Mutational analysis of a minibinder against a DUF2007 domain-containing protein

The target is a DUF2007 domain-containing protein from Gammaproteobacteria.

Target sequence: MALITIAKLHDMTLAQLVRMKFEIEDIPVHLGSEGFASLLGAETGFSALRIQVPEAFEARARAVFDELMAQIDSA

Starting binder sequence: NEKIKRIKRKLRILASILKDIIEIKDPAKKKRLLKRAADILIQFIKELDEIEEEGEEDEEEIEEIKKILLDIIDIVLKIKKA

This is the structural model for those sequences.
Amino acid sequence: MALITIAKLHDMTLAQLVRMKFEIEDIPVHLGSEGFASLLGAETGFSALRIQVPEAFEARARAVFDELMAQIDSA
Amino acid sequence: NEKIKRIKRKLRILASILKDIIEIKDPAKKKRLLKRAADILIQFIKELDEIEEEGEEDEEEIEEIKKILLDIIDIVLKIKKA
Repeated sequence: MALITIAKLHDMTLAQLVRMKFEIEDIPVHLGSEGFASLLGAETGFSALRIQVPEAFEARARAVFDELMAQIDSA
Repeated sequence: NEKIKRIKRKLRILASILKDIIEIKDPAKKKRLLKRAADILIQFIKELDEIEEEGEEDEEEIEEIKKILLDIIDIVLKIKKA
């Protein structure tokens, strides 16, 4: 079963929060990072983390992610 | 301040996650997730310290958020021990 990327995040602590939520929901998750980009340390100054899940979990993972992000955007 | 708004946003997410963690029945899973929550709360304090070192005008707001974070950490540690 192939891993797919459902989101890219540039905030380490936010990515960890998403991972925690996925663990609560029993969704297997992998935080993929770009090791070479990290080693290069270019002007990106980045912590780009890919939220990756097995293909079978794509629909549920996207729903949980979107719900989580929407919760905090209300005024 | 945009950086402070991002921390407040992440804190709201963590608060939602903590409510979920309270309902977990598996003690090992609950304890593991509470440790992660505590680690993230400590990272939020570090992020606030970095903003404060940059000479931001919002020192009073930063201090208020730090007090809230420390209170949450105390609660998390009490739940973890129970």

All structures and effects on binding are computed predictions, presumably reasonable but not measured.

(1) Modeling suggests that, upon R9E and I40T, the binder gains affinity for the target. On the binder's first helix, Arg9 lies against target Ile72, whereas Glu9 meets Ala75. On its second helix, Thr40 keeps the contact with target Gln16 and exchanges Leu17 for Met20. A small polar side chain may suit the neighboring glutamine, but the effects of the mutations cannot be separated. Both are carried forward in the running best.

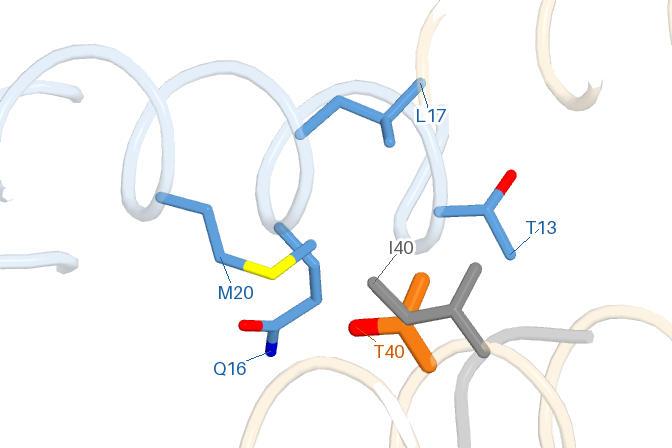
I40T near target Thr13, Gln16, Leu17 and Met20, with the old side chain in gray, the new one in orange and target residues in blue. Throughout, dashed lines are the polar contacts of just the one model drawn; only those that persist from model to model count as bonds in the text.

(2) The F44Y/E47Y variant is predicted to engage the target far less strongly than the running best does. On the second helix, Tyr44 touches target Thr13 as Phe44 does. Glu47 hydrogen-bonds to that threonine, despite the nearby like charge of target Asp11, whereas Tyr47 finds no lasting partner. Added aromatic bulk may fit this polar edge poorly, although the new hydroxyl at position 44 could also contribute.

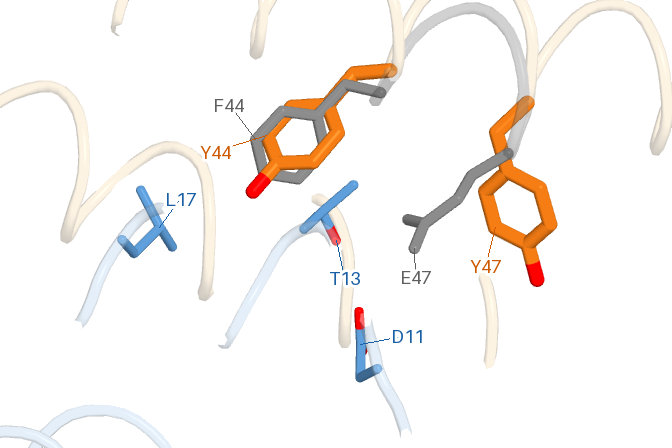
F44Y and E47Y with target Asp11, Thr13 and Leu17.

(3) The computed outcome of K10Y with L14W is a less stable complex. Lys10, on the first helix, forms a salt bridge with target Asp11 and a hydrogen bond with Thr13. Tyr10 packs broadly and hydrogen-bonds to target Asp11, but cannot pair with its charge. Binder Leu14 touches target Leu17 and Met20, while Trp14 retains only the former. Either the lost charge pair or the altered packing could account for the decline.

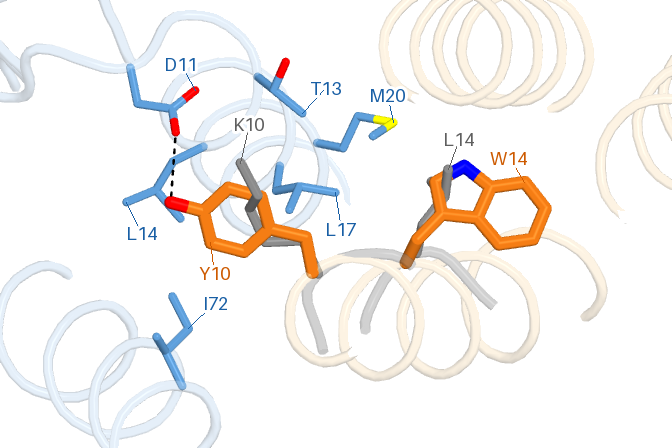
K10Y and L14W with target Asp11, Thr13, Leu14, Leu17, Met20 and Ile72.

(4) The K10I/L14F change seems, in the model, to hurt. Binder Ile10 rests against target Thr13 without the lysine's salt bridge or hydrogen bond, and binder Phe14 touches target Leu17 but not Met20. As in variant 3, this suggests a preference for a positive charge at position 10, an aliphatic side chain at 14, or both.

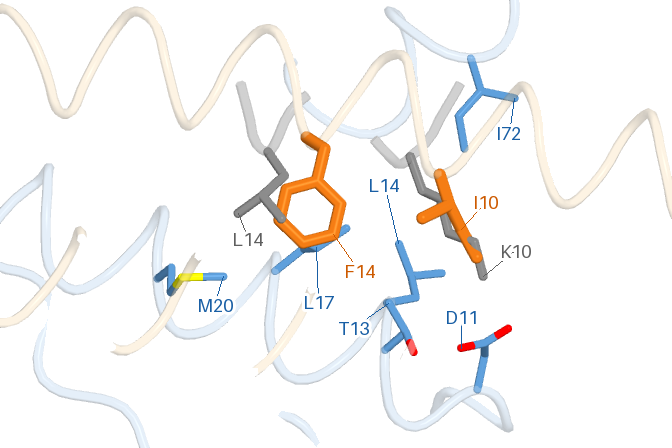
K10I and L14F with target Asp11, Thr13, Leu14, Leu17, Met20 and Ile72.

(5) Modeling suggests that R6Y, I13V and I17L together raise the binder's affinity. All lie on the first helix. Tyr6 trades the arginine's salt bridge with target Asp11 for packing against Ile72. Val13 keeps target Leu17, Leu68 and Ile72 but no longer reaches Gln71. Binder Leu17 preserves the isoleucine's contacts with target Leu17, Met20 and Ile24 and adds Lys21. A better fit along this largely nonpolar surface is plausible, though no single mutation can be credited. This variant becomes the running best.

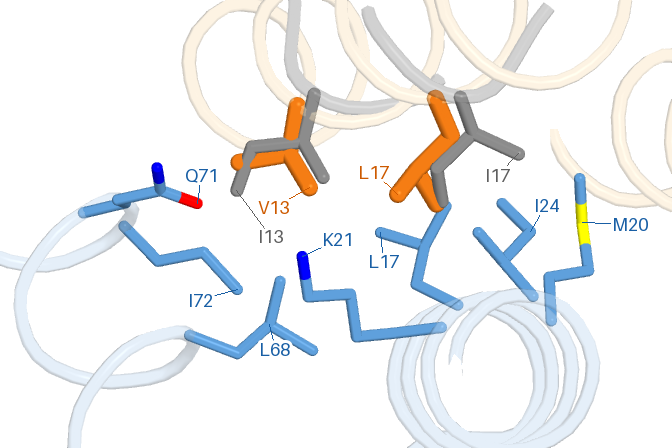
I17L and I13V with target Leu17, Met20, Lys21, Ile24, Leu68, Gln71 and Ile72.

(6) The Y6N/F44A variant is expected to bind less strongly than the running best. Binder Asn6 gives up the tyrosine's contact with target Ile72 and only grazes Asp11. Binder Ala44 scarcely reaches target Thr13, which also loses its hydrogen bond from binder Lys10. Removing both rings probably leaves this end of the interface less well packed.

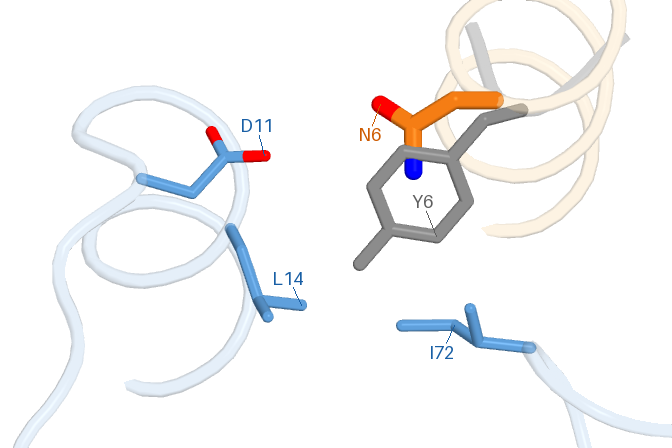
Y6N with target Asp11, Leu14 and Ile72.

(7) The predicted outcome of E47Q with E50L is a complex of about the same stability. Binder Gln47 keeps the hydrogen bond to target Thr13 and replaces the like-charge approach to Asp11 with another hydrogen bond. Position 50, also on the second helix, has no persistent target contact before or after. The apparently better chemistry brings no clear gain, and neither mutation is kept.

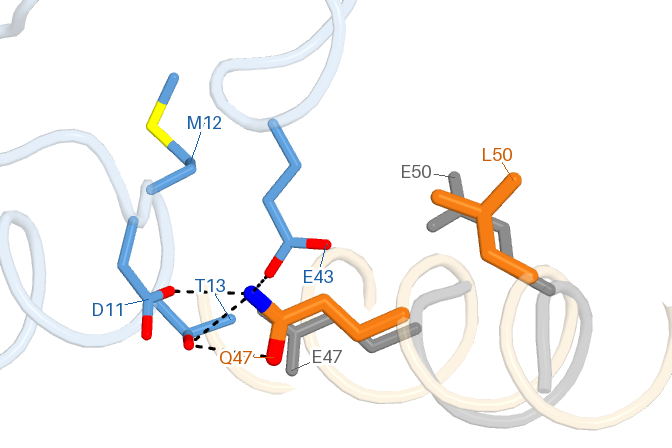
E47Q and E50L with target Asp11, Met12, Thr13 and Glu43.

(8) The L33H/A37V change appears to weaken predicted binding. Leu33, on the second helix, lies against target Met20, Glu23 and Ile24. His33 loses the methionine, although binder Val37 now packs against it where alanine hardly reaches. On the first helix, Val13 loses target Leu68 and binder Leu17 loses target Leu17, so the pair may disturb how the neighboring helix sits.

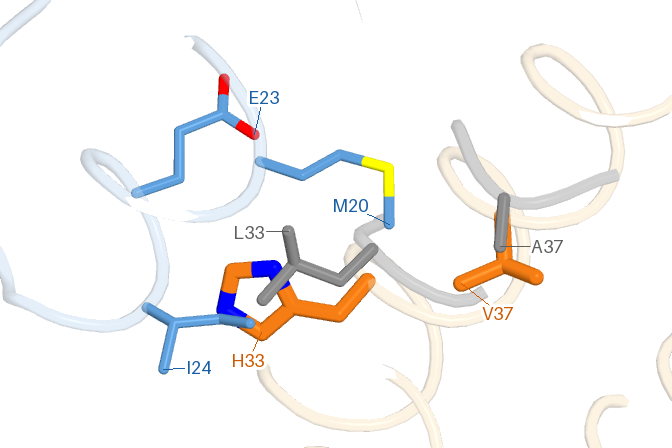
L33H and A37V with target Met20, Glu23 and Ile24.

(9) Modeling suggests that, upon L33N, A37V and E47N, the binder roughly retains its affinity. Asn33 keeps only target Glu23, while binder Val37 and Asn47 merely brush target Met20 and Thr13, respectively. The contacts do not explain why these losses are tolerated when variant 8 fares worse. Neither binder Leu33 nor the hydrogen bond from position 47 appears indispensable. The running best is unchanged.

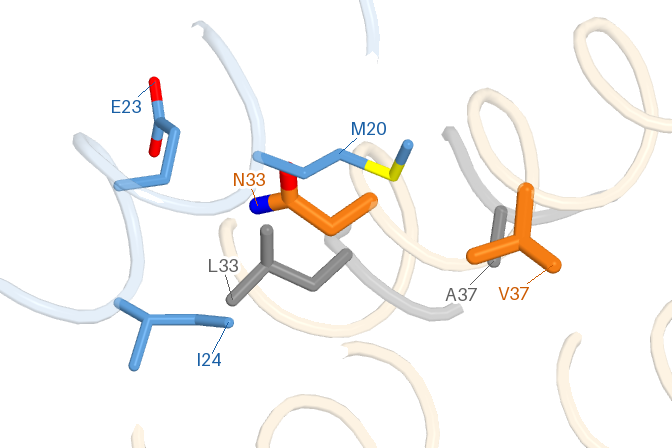
L33N and A37V with target Met20, Glu23 and Ile24.

(10) The L17E/E50D variant is predicted to engage the target far more weakly than the running best does. Binder Leu17 sits among target Leu17, Met20, Lys21 and Ile24, whereas Glu17 makes no stable contact and the binder adopts a different pose. Position 50 remains away from the interface. The likeliest cause is the cost of burying a carboxylate in a mostly hydrophobic patch.

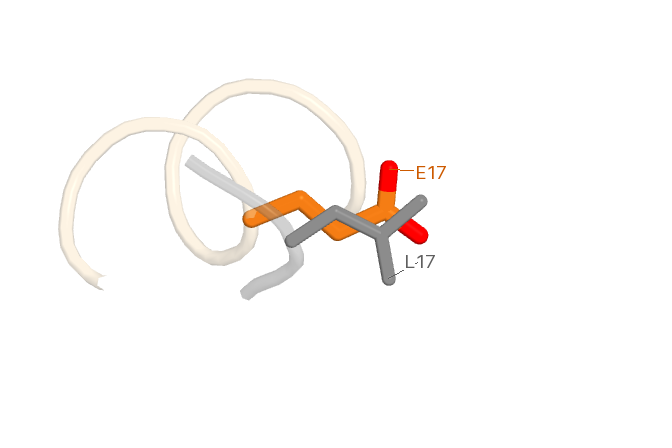
L17E, with the previous binder superimposed on the new pose and no target residue near enough to draw.

(11) The computed outcome of Y6F with I21F is destabilization of the complex. Binder Phe6 keeps target Ile72 and adds Asp11. Farther along the first helix, Phe21 keeps target Ile24 and adds Met20, which binder Leu33 ceases to touch. The ring at position 21 may crowd the packing around the methionine, but the contacts do not settle the cause.

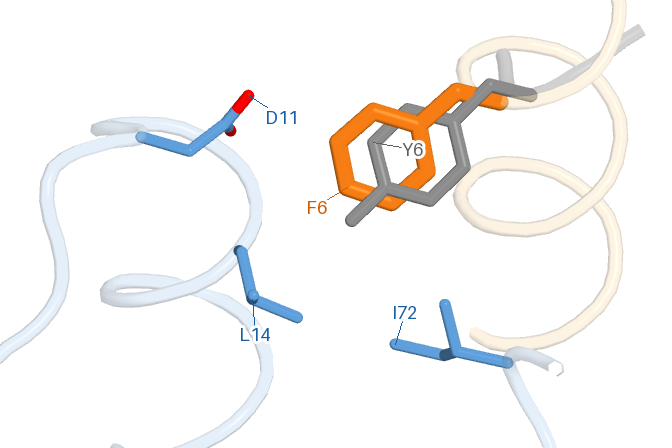
Y6F with target Asp11, Leu14 and Ile72.

(12) The Q43E/E47F change seems to hurt modeled binding. Position 43, on the second helix, touches target Met12 as either residue, while Phe47 loses the glutamate's hold on target Thr13. Because variant 9 tolerates losing that hydrogen bond, a poorly accommodated ring is the more consistent explanation, echoing variant 2. The added negative charge at position 43 may also matter.

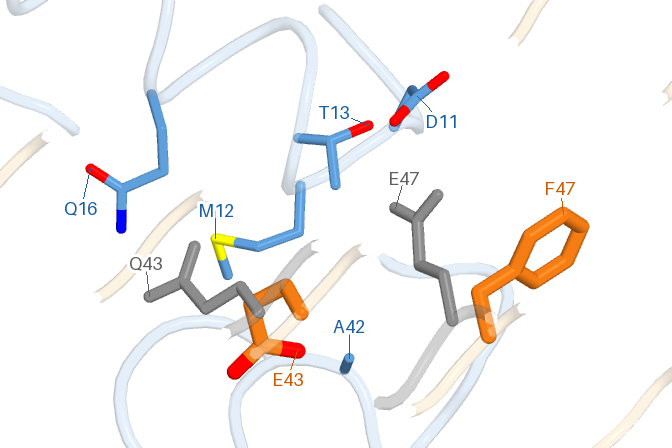
Q43E and E47F with target Asp11, Met12, Thr13, Gln16 and Ala42.

(13) Modeling suggests that the binder keeps about the same affinity upon R36Q and E50D. Arg36, on the second helix, forms a salt bridge with target Glu23 but lies near the like charge of Arg19. Gln36 hydrogen-bonds to target Glu23 and still touches Met20, while binder Arg32 takes over the salt bridge, so these changes may offset one another. Asp50 has no lasting target contact, and its tolerance here further implicates L17E in variant 10. Neither mutation is retained.

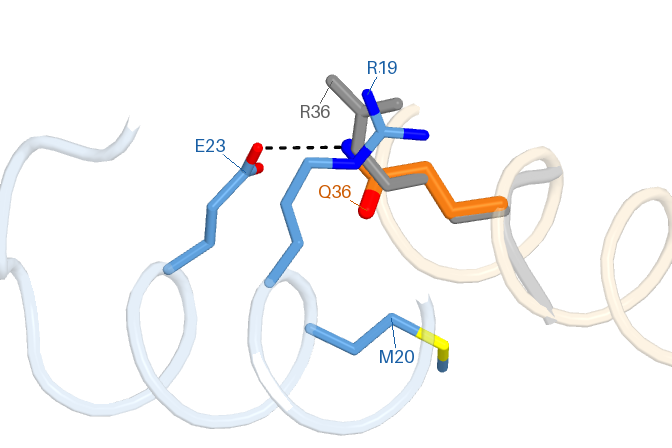
R36Q with target Arg19, Met20 and Glu23.

(14) The V13Y/K35Q variant is predicted to engage the target more strongly than the running best does. Binder Tyr13 keeps the valine's contacts with target Leu17, Leu68 and Ile72 and extends to Gln71, while binder Lys10 gains target Ile72. Position 35, on the second helix, has no persistent target contact as either residue. The gain therefore probably comes from the ring covering more of this hydrophobic patch, although V13Y is not tested alone. Both mutations enter the running best.

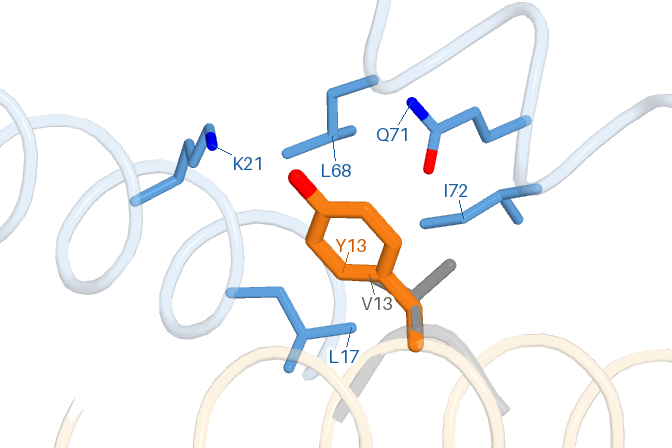
V13Y with target Leu17, Lys21, Leu68, Gln71 and Ile72.

(15) The modeled outcome of L41F with E57V is essentially unchanged stability. Binder position 41 lies on the second helix and position 57 in a loop. Neither engages the target consistently before or after mutation, which probably explains the result, and neither change is kept.

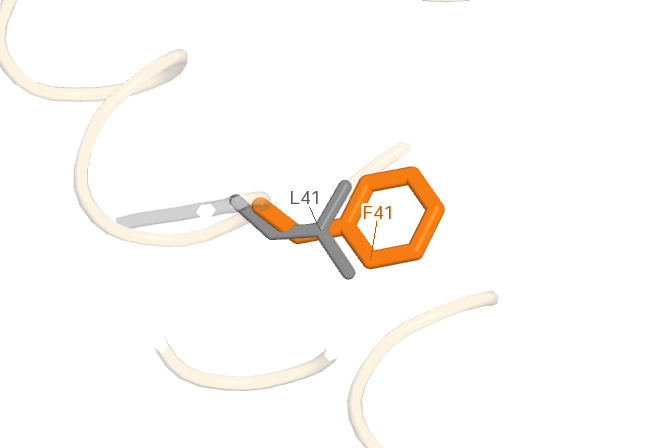
L41F, with no target residue near enough to draw.

(16) The L17Y/L33S/E47D change seems to hurt predicted binding severely. In the running best, binder Leu17 and Leu33 share target Met20 and Ile24, and binder Glu47 hydrogen-bonds to target Thr13. None of the replacements holds a contact, and the pose changes. Since variant 9 tolerates small polar residues at 33 and 47, suspicion falls mainly on Tyr17, which may be too large for the leucine's site.

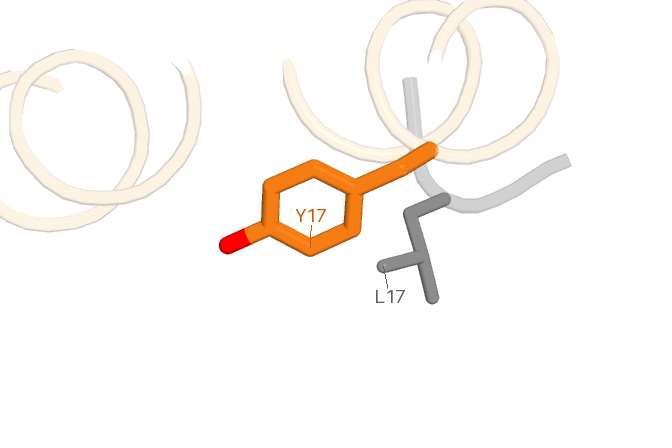
L17Y, with the previous binder superimposed on the new pose and no target residue near enough to draw.

(17) Modeling suggests that, upon Y6R and R32K, affinity stays about the same. Binder Arg6 exchanges packing against target Ile72 for a salt bridge with Asp73. On the second helix, Lys32 pairs with target Glu23, which Arg32 only grazes. The new charge pairs may compensate for the lost ring contact, and the mutations are not carried forward.

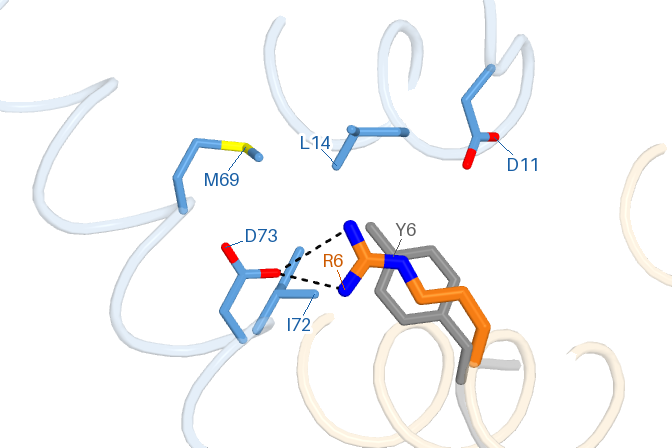
Y6R with target Asp11, Leu14, Met69, Ile72 and Asp73.

The best design overall is variant 14, which carries R6Y, R9E, I13Y, I17L, K35Q and I40T and is predicted to bind far better than the starting binder.

Final binder sequence: NEKIKYIKEKLRYLASLLKDIIEIKDPAKKKRLLQRAADTLIQFIKELDEIEEEGEEDEEEIEEIKKILLDIIDIVLKIKKA

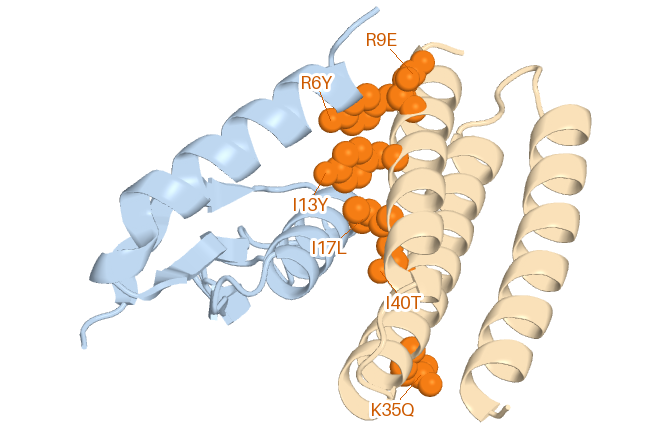
The final complex, with the target in pale blue, the binder in pale orange and side chains that differ from the start as orange spheres.

The predictions favor a binder whose first helix covers the hydrophobic surface formed by target Leu17, Met20, Ile24, Leu68 and Ile72. On the binder, they favor leucine at position 17, against target Met20, Lys21 and Ile24, and tyrosine at 13, against target Leu17, Leu68, Gln71 and Ile72. They also favor keeping binder Lys10, which pairs with target Asp11 and Thr13, together with binder Leu14. Binder position 6 accepts tyrosine for packing or, alongside R32K, arginine for a salt bridge.

The binder's second helix appears more permissive. The best design keeps Leu33 against target Met20 and Ile24 and Phe44 against target Thr13, although asparagine is tolerated at 33 in one combination. Binder position 36 accepts arginine or glutamine facing target Glu23, and position 47 accepts glutamate, glutamine or asparagine.

The predictions most clearly disfavor glutamate or tyrosine at binder position 17, each of which accompanies a large loss and a different pose. They also disfavor aromatic residues at 47, replacing Lys10 while placing a ring at 14, and the pairs Y6N/F44A, L33H/A37V and Y6F/I21F. Because every variant combines mutations, the preferences at individual positions remain inferences.